Researcher: The target is a PRD domain-containing protein from Clostridium: MNLMTRLVILKDAGQIDQNIHGDIIKIIDMFDEKYNIKLTEENASMLITHLAISFKRIKIGETVNPIEEIMYEEIRADKNYKKAEAIFKDIEVTIGKSINDNEKGFIIMHLCSLLHNEDTDKNTDENIIKDV

The starting nanobody, numbered sequentially rather than by an antibody scheme, is: EVQLLESGGGEVQPGGSLRLSCAASGFTFSVGDMHWYRQAPGKQREWVSTIMYNGLAFYASSVKGRFTISRDNAKNTLYLQMSSLRAEDTAVYYCAKTKGGSRFPRSDLYWGQGTLVTVKP

A model of the two together, with the target as the first chain:
């Protein structure tokens, strides 16, 4: 399954509407254009699903409990936190909407996971060079 | 259906070690984010550790450096290696899985039945 198929499934199941679907496409394009990160089912299925459902919750006025503060403290200590926070702001700019604080912690956790994958790929390349 | 079954609890002396296991079924384990929680007598259930599908792990400050979360996707098993155990680590430990990434917090988790860890004073 690819990300586009995932979004169609969410829409057909009534979990998101056409506007949210369009917002997610803009976010996928923003990652490619601004950060040179191609989002795929492998690296971003959980991030994309969470974004889509979060946007539905915001649209219908539903709230959720935020991520536990002790968990968020550890996320803030992650080496990728500053970049994840910057991407979160770019997501808000891209869709022209604010994402409430109750959703922010979980989204940033998934952004840290995405960036962890990118760091692992770059560190592997550096390690290969150093081993020569 | 999602099933989570913890094992490996028991009695241990202060400074001792235990390894908890959580056998998982009813979902694609390799893409699931997994958690350990614990509940001490008379206290609220509290977060201990999270491991993301790709191996990135987070720890509560009270256990950082002493506990290690890991996963074996071939065996559909989540682990918590606990070392340097203290009396305050006495609790029922719960394996948990995030539901489809749609909702948090505890009401949006699948829970195991728990395994008791007792650290003798």

Where does it sit?

Modeller: On a largely helical surface. Its CDR2 covers target I75, M109, H110 and S113, while framework W47 meets target I70 and M71. All structures here are computed, and the binding effects are estimates that no experiment has tested.

Researcher: Binder F58 rests on target E74, I75 and D78, and binder F104 on target H50. Does F58K/F104L improve or worsen binding?

Modeller: It is predicted to worsen it greatly, leaving no reliable pose. Lysine may cover target I75 poorly compared with a ring, though neither mutation is isolated.

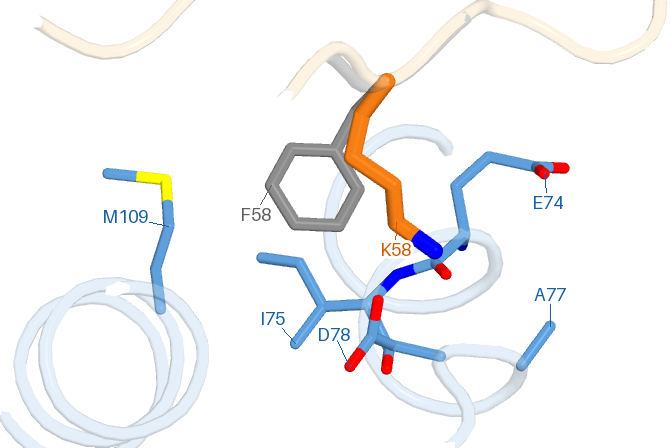
F58K is overlaid on the earlier pose near target E74, I75 and D78, with the old side chain gray, the new orange and target residues blue. In every panel, a dashed line is a polar contact in that particular model; a bond that most other predictions lack is treated as absent in the text.

Researcher: Binder Y53 hydrogen-bonds to target N43 and N117, and binder L56 lies against target C112, S113 and H116. In which direction does Y53R/L56G push binding?

Modeller: Steeply downward, in the prediction. The placement becomes uncertain. Removing leucine's nonpolar surface and adding a charge nearby could both contribute.

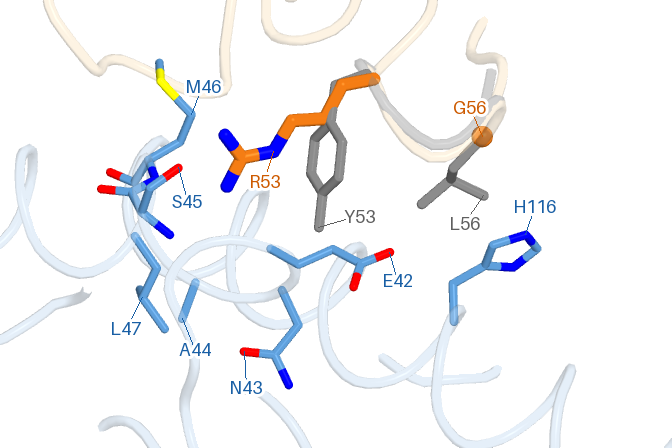
Y53R/L56G is overlaid on the earlier pose near target N43, M46 and H116.

Researcher: Binder N54 hydrogen-bonds to target S113 and N117; in CDR3, G101 has no stable partner and F104 meets target H50. Is N54G/G101R/F104S a gain-of-affinity change?

Modeller: No, predicted affinity falls sharply, so the start remains the current lead. Without a dependable pose, contacts cannot identify the cause.

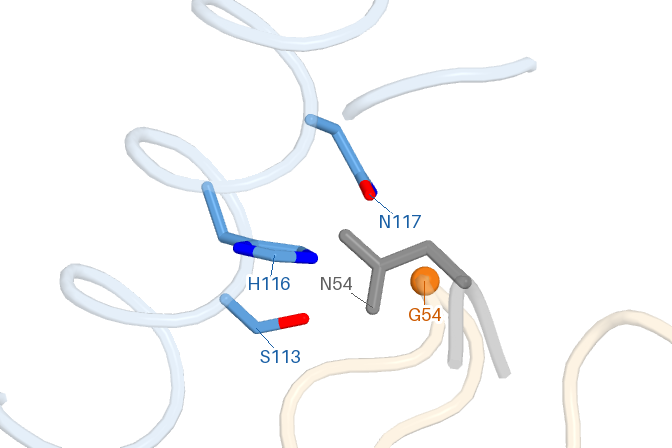
N54G is shown with target S113, H116 and N117.

Researcher: Binder D33 grazes target H110, and binder R103 makes no lasting contact. Can you tell me whether D33I/R103G improves or worsens binding?

Modeller: It improves predicted binding greatly and becomes the current lead. I33 brushes target M109 and H110, and the G103 backbone hydrogen-bonds to target H50. Binder V31 and Y53 now pack against target M46, and Y53 trades its earlier hydrogen bonds for one to target H110. Shedding charge beside a nonpolar patch and freeing the loop may both help.

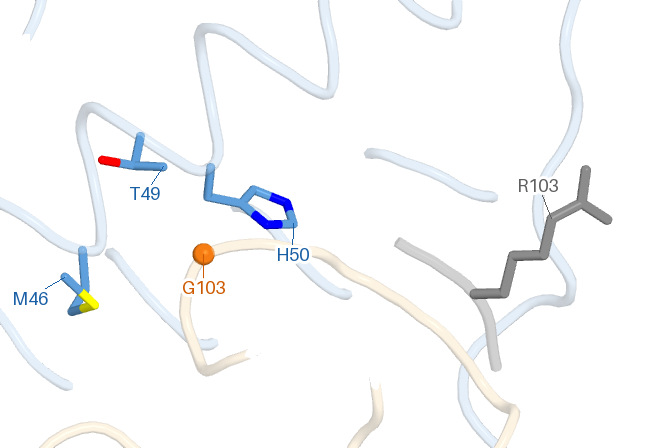
R103G is shown near target M46, T49 and H50, with the old binder overlaid on the new pose.

Researcher: Those I33 and Y53 contacts lie near binder L56, which covers target C112 and H116. Which way does I33L/Y53F/L56F push binding?

Modeller: Far downward, as modelled. L33 packs against target M109 and F56 adds target D78 and S113, but F53 cannot hydrogen-bond to target H110, and binder N54 loses its bond to target S113. The missing hydroxyl or the extra bulk at 56 may unsettle CDR2.

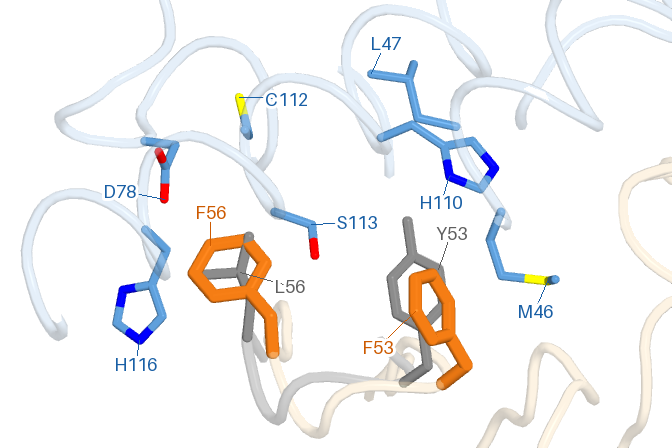
Y53F/L56F is shown with target M46, D78, H110 and H116.

Researcher: Binder L56 covers target C112 and H116, while binder F104 now only skims target H50 and I53. Does L56T/F104L gain affinity?

Modeller: No, it reduces predicted affinity. L104 meets target I53, T56 exchanges target C112 for S113, and binder N54 loses its hydrogen bond to target N117. Threonine may be too short and polar to replace leucine.

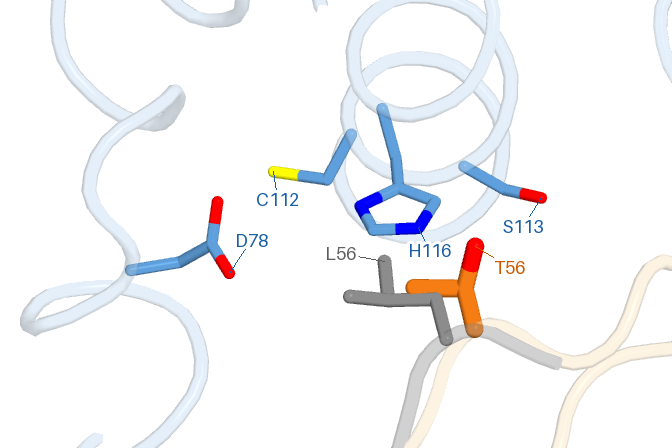
L56T is shown with target C112, S113 and H116.

Researcher: Binder F58 rests on target I75 and D78, and binder F104 has those same light contacts. Does F58Y/F104L improve or worsen binding?

Modeller: Neither; it looks neutral in the prediction, and the current lead stays. Y58 keeps the ring packing and hydrogen-bonds to target D78, while L104 has no regular partner. The new bond may merely repay the cost of displacing water.

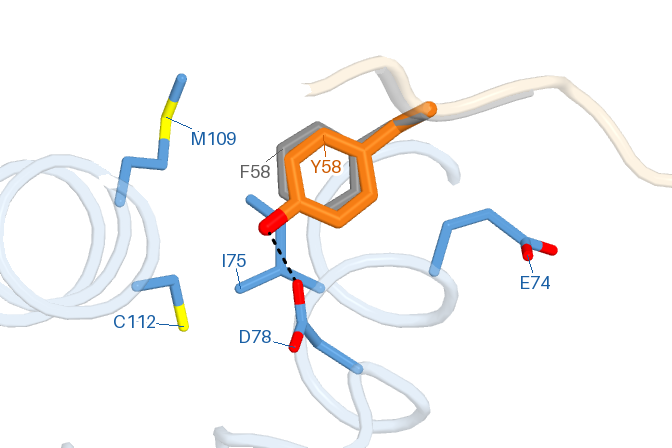
F58Y is shown with target E74, I75 and D78.

Researcher: Binder N54 hydrogen-bonds to target N117 and the S113 backbone, and binder S107 touches target N65. In which direction does N54D/S107E push binding?

Modeller: Sharply downward, by the computed estimate. E107 hydrogen-bonds to target N65 and D54 to target S113, but both of asparagine's bonds disappear. Aspartate's side chain cannot donate hydrogen bonds, and partly burying its charge against the helix is probably costly.

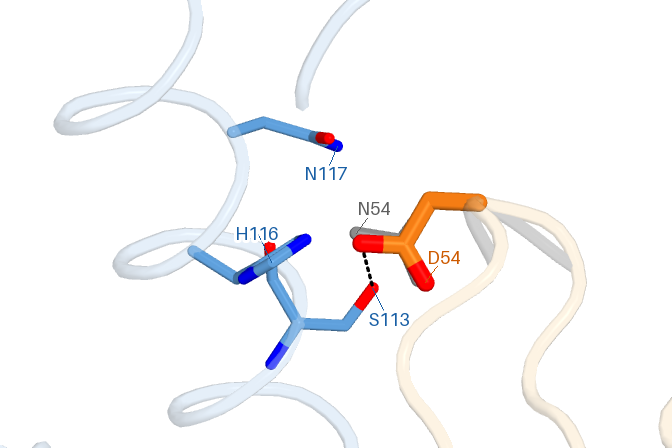
N54D is shown with target S113, H116 and N117.

Researcher: Binder H35 has no consistent target contact, F58 covers target I75 and D78, and binder G103 bonds to target H50. Is H35G/F58R/G103Y a gain-of-affinity change?

Modeller: No, expected affinity drops greatly, and no convincing pose emerges. As with lysine, a positive charge at 58 seems a poor substitute for a ring despite the nearby acids, though the other mutations could also disturb the binder's shape.

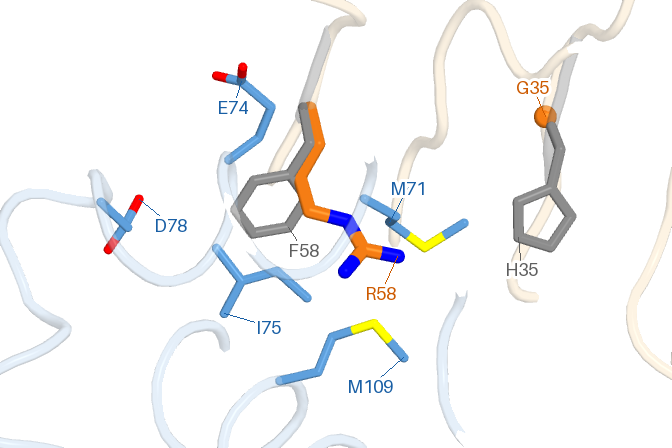
H35G/F58R is overlaid on the earlier pose near target M71, I75 and D78.

Researcher: Binder V31 and Y53 share target M46, Y53 also meets target H110 and S113, and binder G103 bonds to target H50. Does V31L/Y53T/G103S improve or worsen binding?

Modeller: It worsens modelled binding. L31 and T53 hardly reach target M46, and the hydrogen bonds to target H110 and H50 vanish. Threonine probably cannot fill tyrosine's space.

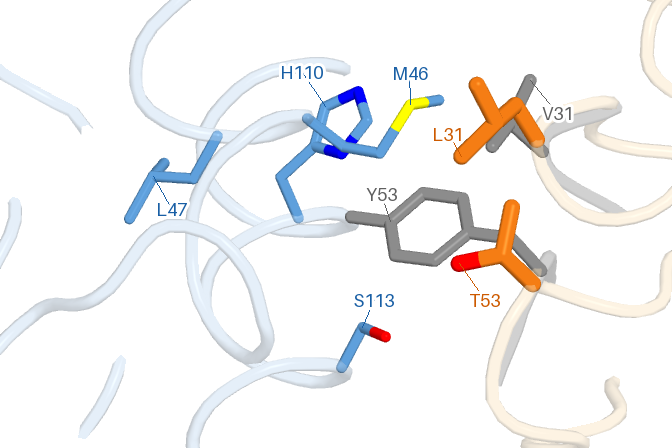
V31L/Y53T is shown with target M46, H110 and S113.

Researcher: With binder L56 on target C112 and H116, and binder S107 on target N65, which way does L56T/S107A push binding?

Modeller: Downward, in the prediction. A107 loses target N65, T56 again swaps target C112 for S113, and binder Y53 slips off target S113. Two similar trials sharing L56T suggest that leucine fits better, although neither isolates it.

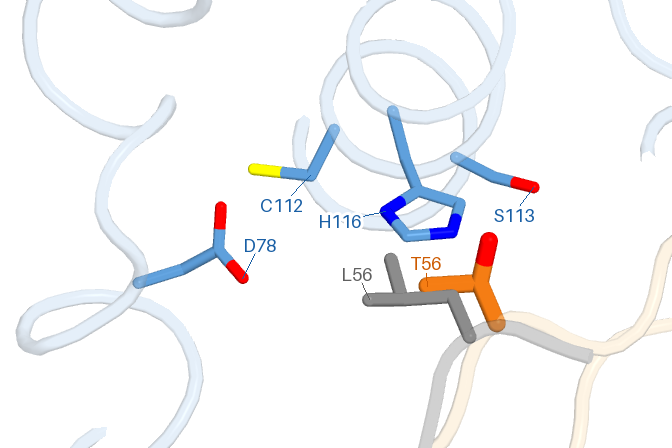
L56T is shown beside target D78, C112, S113 and H116.

Researcher: Binder V31 touches target M46, binder N54 bonds to target S113 and N117, and binder S107 meets target N65. Does V31D/N54G/S107E gain affinity?

Modeller: Yes, predicted affinity improves, making this the current lead. D31 keeps target M46, the G54 backbone hydrogen-bonds to target N117, and binder E107 bonds to target N65. The pose shifts, bringing binder I51 onto target N127 and binder S70 onto target N127 and I129. Glycine's small size may permit that movement. S107E also accompanied N54D, which points toward aspartate as the earlier problem.

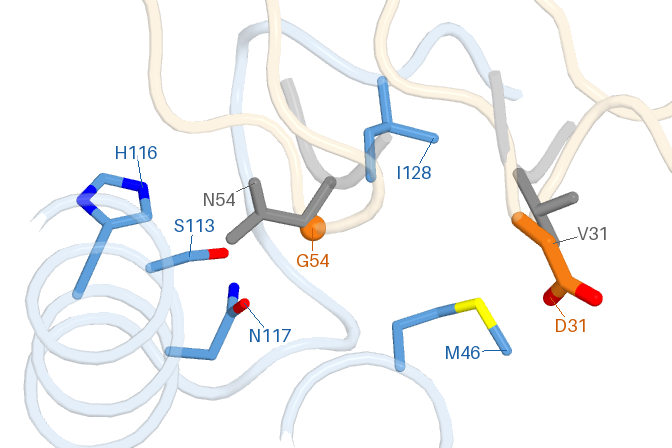
V31D/N54G is shown with target M46, S113, N117 and I128.

Researcher: Binder M52 covers target M109, H110 and S113, the binder's G55 backbone bonds to target N127, and binder G103 now grazes target F106. Does M52Q/G55H/G103S improve or worsen binding?

Modeller: It is expected to worsen it greatly. The binder moves, and although Q52 hydrogen-bonds to the target M109 backbone, it leaves target H110. The bonds from binder positions 54 and 55 are lost. This stretch probably favors nonpolar packing followed by a compact turn.

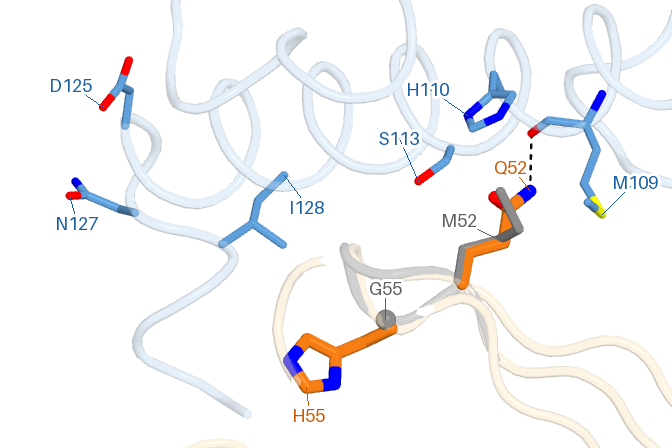
M52Q/G55H is shown with target M109, H110, S113 and N127.

Researcher: Binder I33 lightly contacts target M109 and H110, and binder I51 meets target N127. In which direction does I33L/I51Y push binding?

Modeller: Strongly downward, as computed. L33 packs against target H110, but Y51 finds no steady partner. In the altered pose, binder G54 loses its bond to target N117, and binder S70 leaves target N127 and I129. Tyrosine may be too bulky here, though both trials containing I33L fare badly.

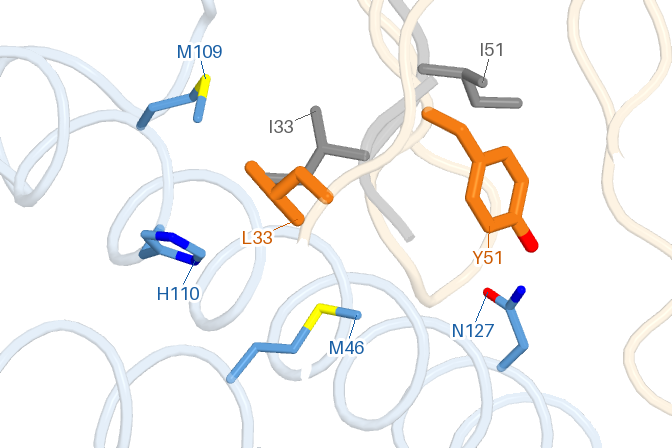
I33L/I51Y is shown with target M109, H110 and N127.

Researcher: Binder A57 just reaches target N127, as binder G103 does target F106. Is A57N/G103V a gain-of-affinity change?

Modeller: No, modelled affinity is much lower. N57 holds no contact, V103 meets target Q15, and the binder shifts, losing CDR2 contacts with target H110, N117 and N127. Branched valine may restrict a loop that benefits from glycine's freedom.

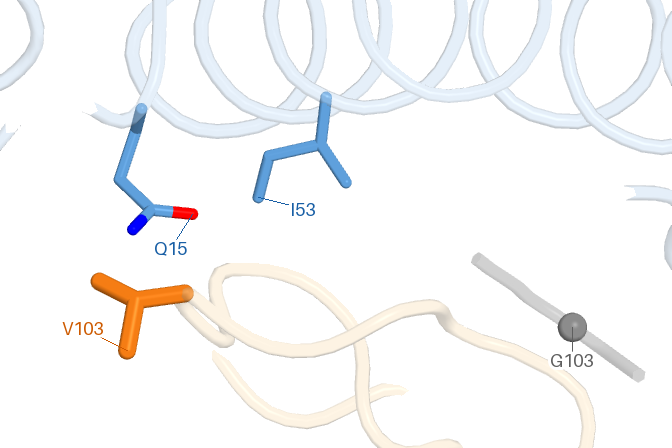
G103V is shown near target Q15 and I53, with the old binder overlaid on the new pose.

Researcher: Binder F104 now lies against target V64 and F106, and binder E107 bonds to target N65. Does F104P/E107D improve or worsen binding?

Modeller: Neither; predicted binding is about the same, and the current lead stays. P104 only brushes target N65, P66 and F106, and the shorter D107 loses the hydrogen bond. These CDR3 contacts apparently contribute little.

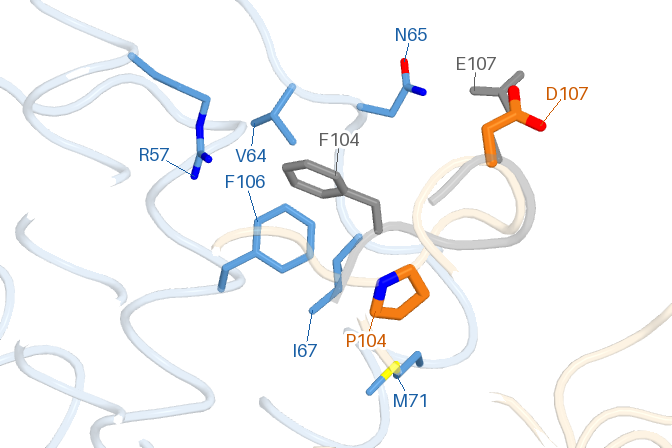
F104P/E107D is shown with target V64, N65 and F106.

Researcher: Which design ranks highest overall?

Modeller: The one carrying V31D/D33I/N54G/R103G/S107E, predicted to bind far better than the start, with a confidently modelled interface: EVQLLESGGGEVQPGGSLRLSCAASGFTFSDGIMHWYRQAPGKQREWVSTIMYGGLAFYASSVKGRFTISRDNAKNTLYLQMSSLRAEDTAVYYCAKTKGGSGFPREDLYWGQGTLVTVKP

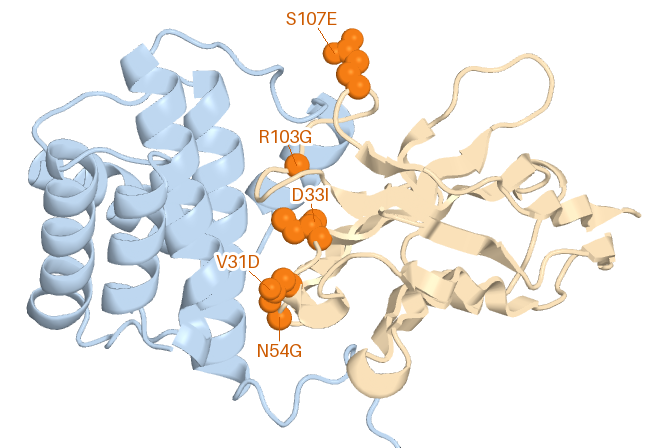
The whole final complex shows the target in pale blue, the binder in pale orange and side chains differing from the start as orange spheres.

Researcher: What does this target want from a binder?

Modeller: The predictions favor a CDR2 with nonpolar M52 over target M109 and H110, tyrosine at 53 for target M46 and H110, leucine at 56 for target C112 and H116, and an aromatic ring at 58 over target I75. Framework W47 adds packing, and binder K64 forms a salt bridge with target E74. Binder I51, G55 and residues 70 to 72 engage the target's N127 to I129 loop.

They also favor isoleucine at binder 33 and glycine at 54, 55 and 103, while 104 and 107 look tolerant. Because mutations come in groups, each preference is an inference. The predictions argue against charge at 53, 54 or 58, polar replacements at 52 or 56, and added bulk at 51, 55, 56 or 103.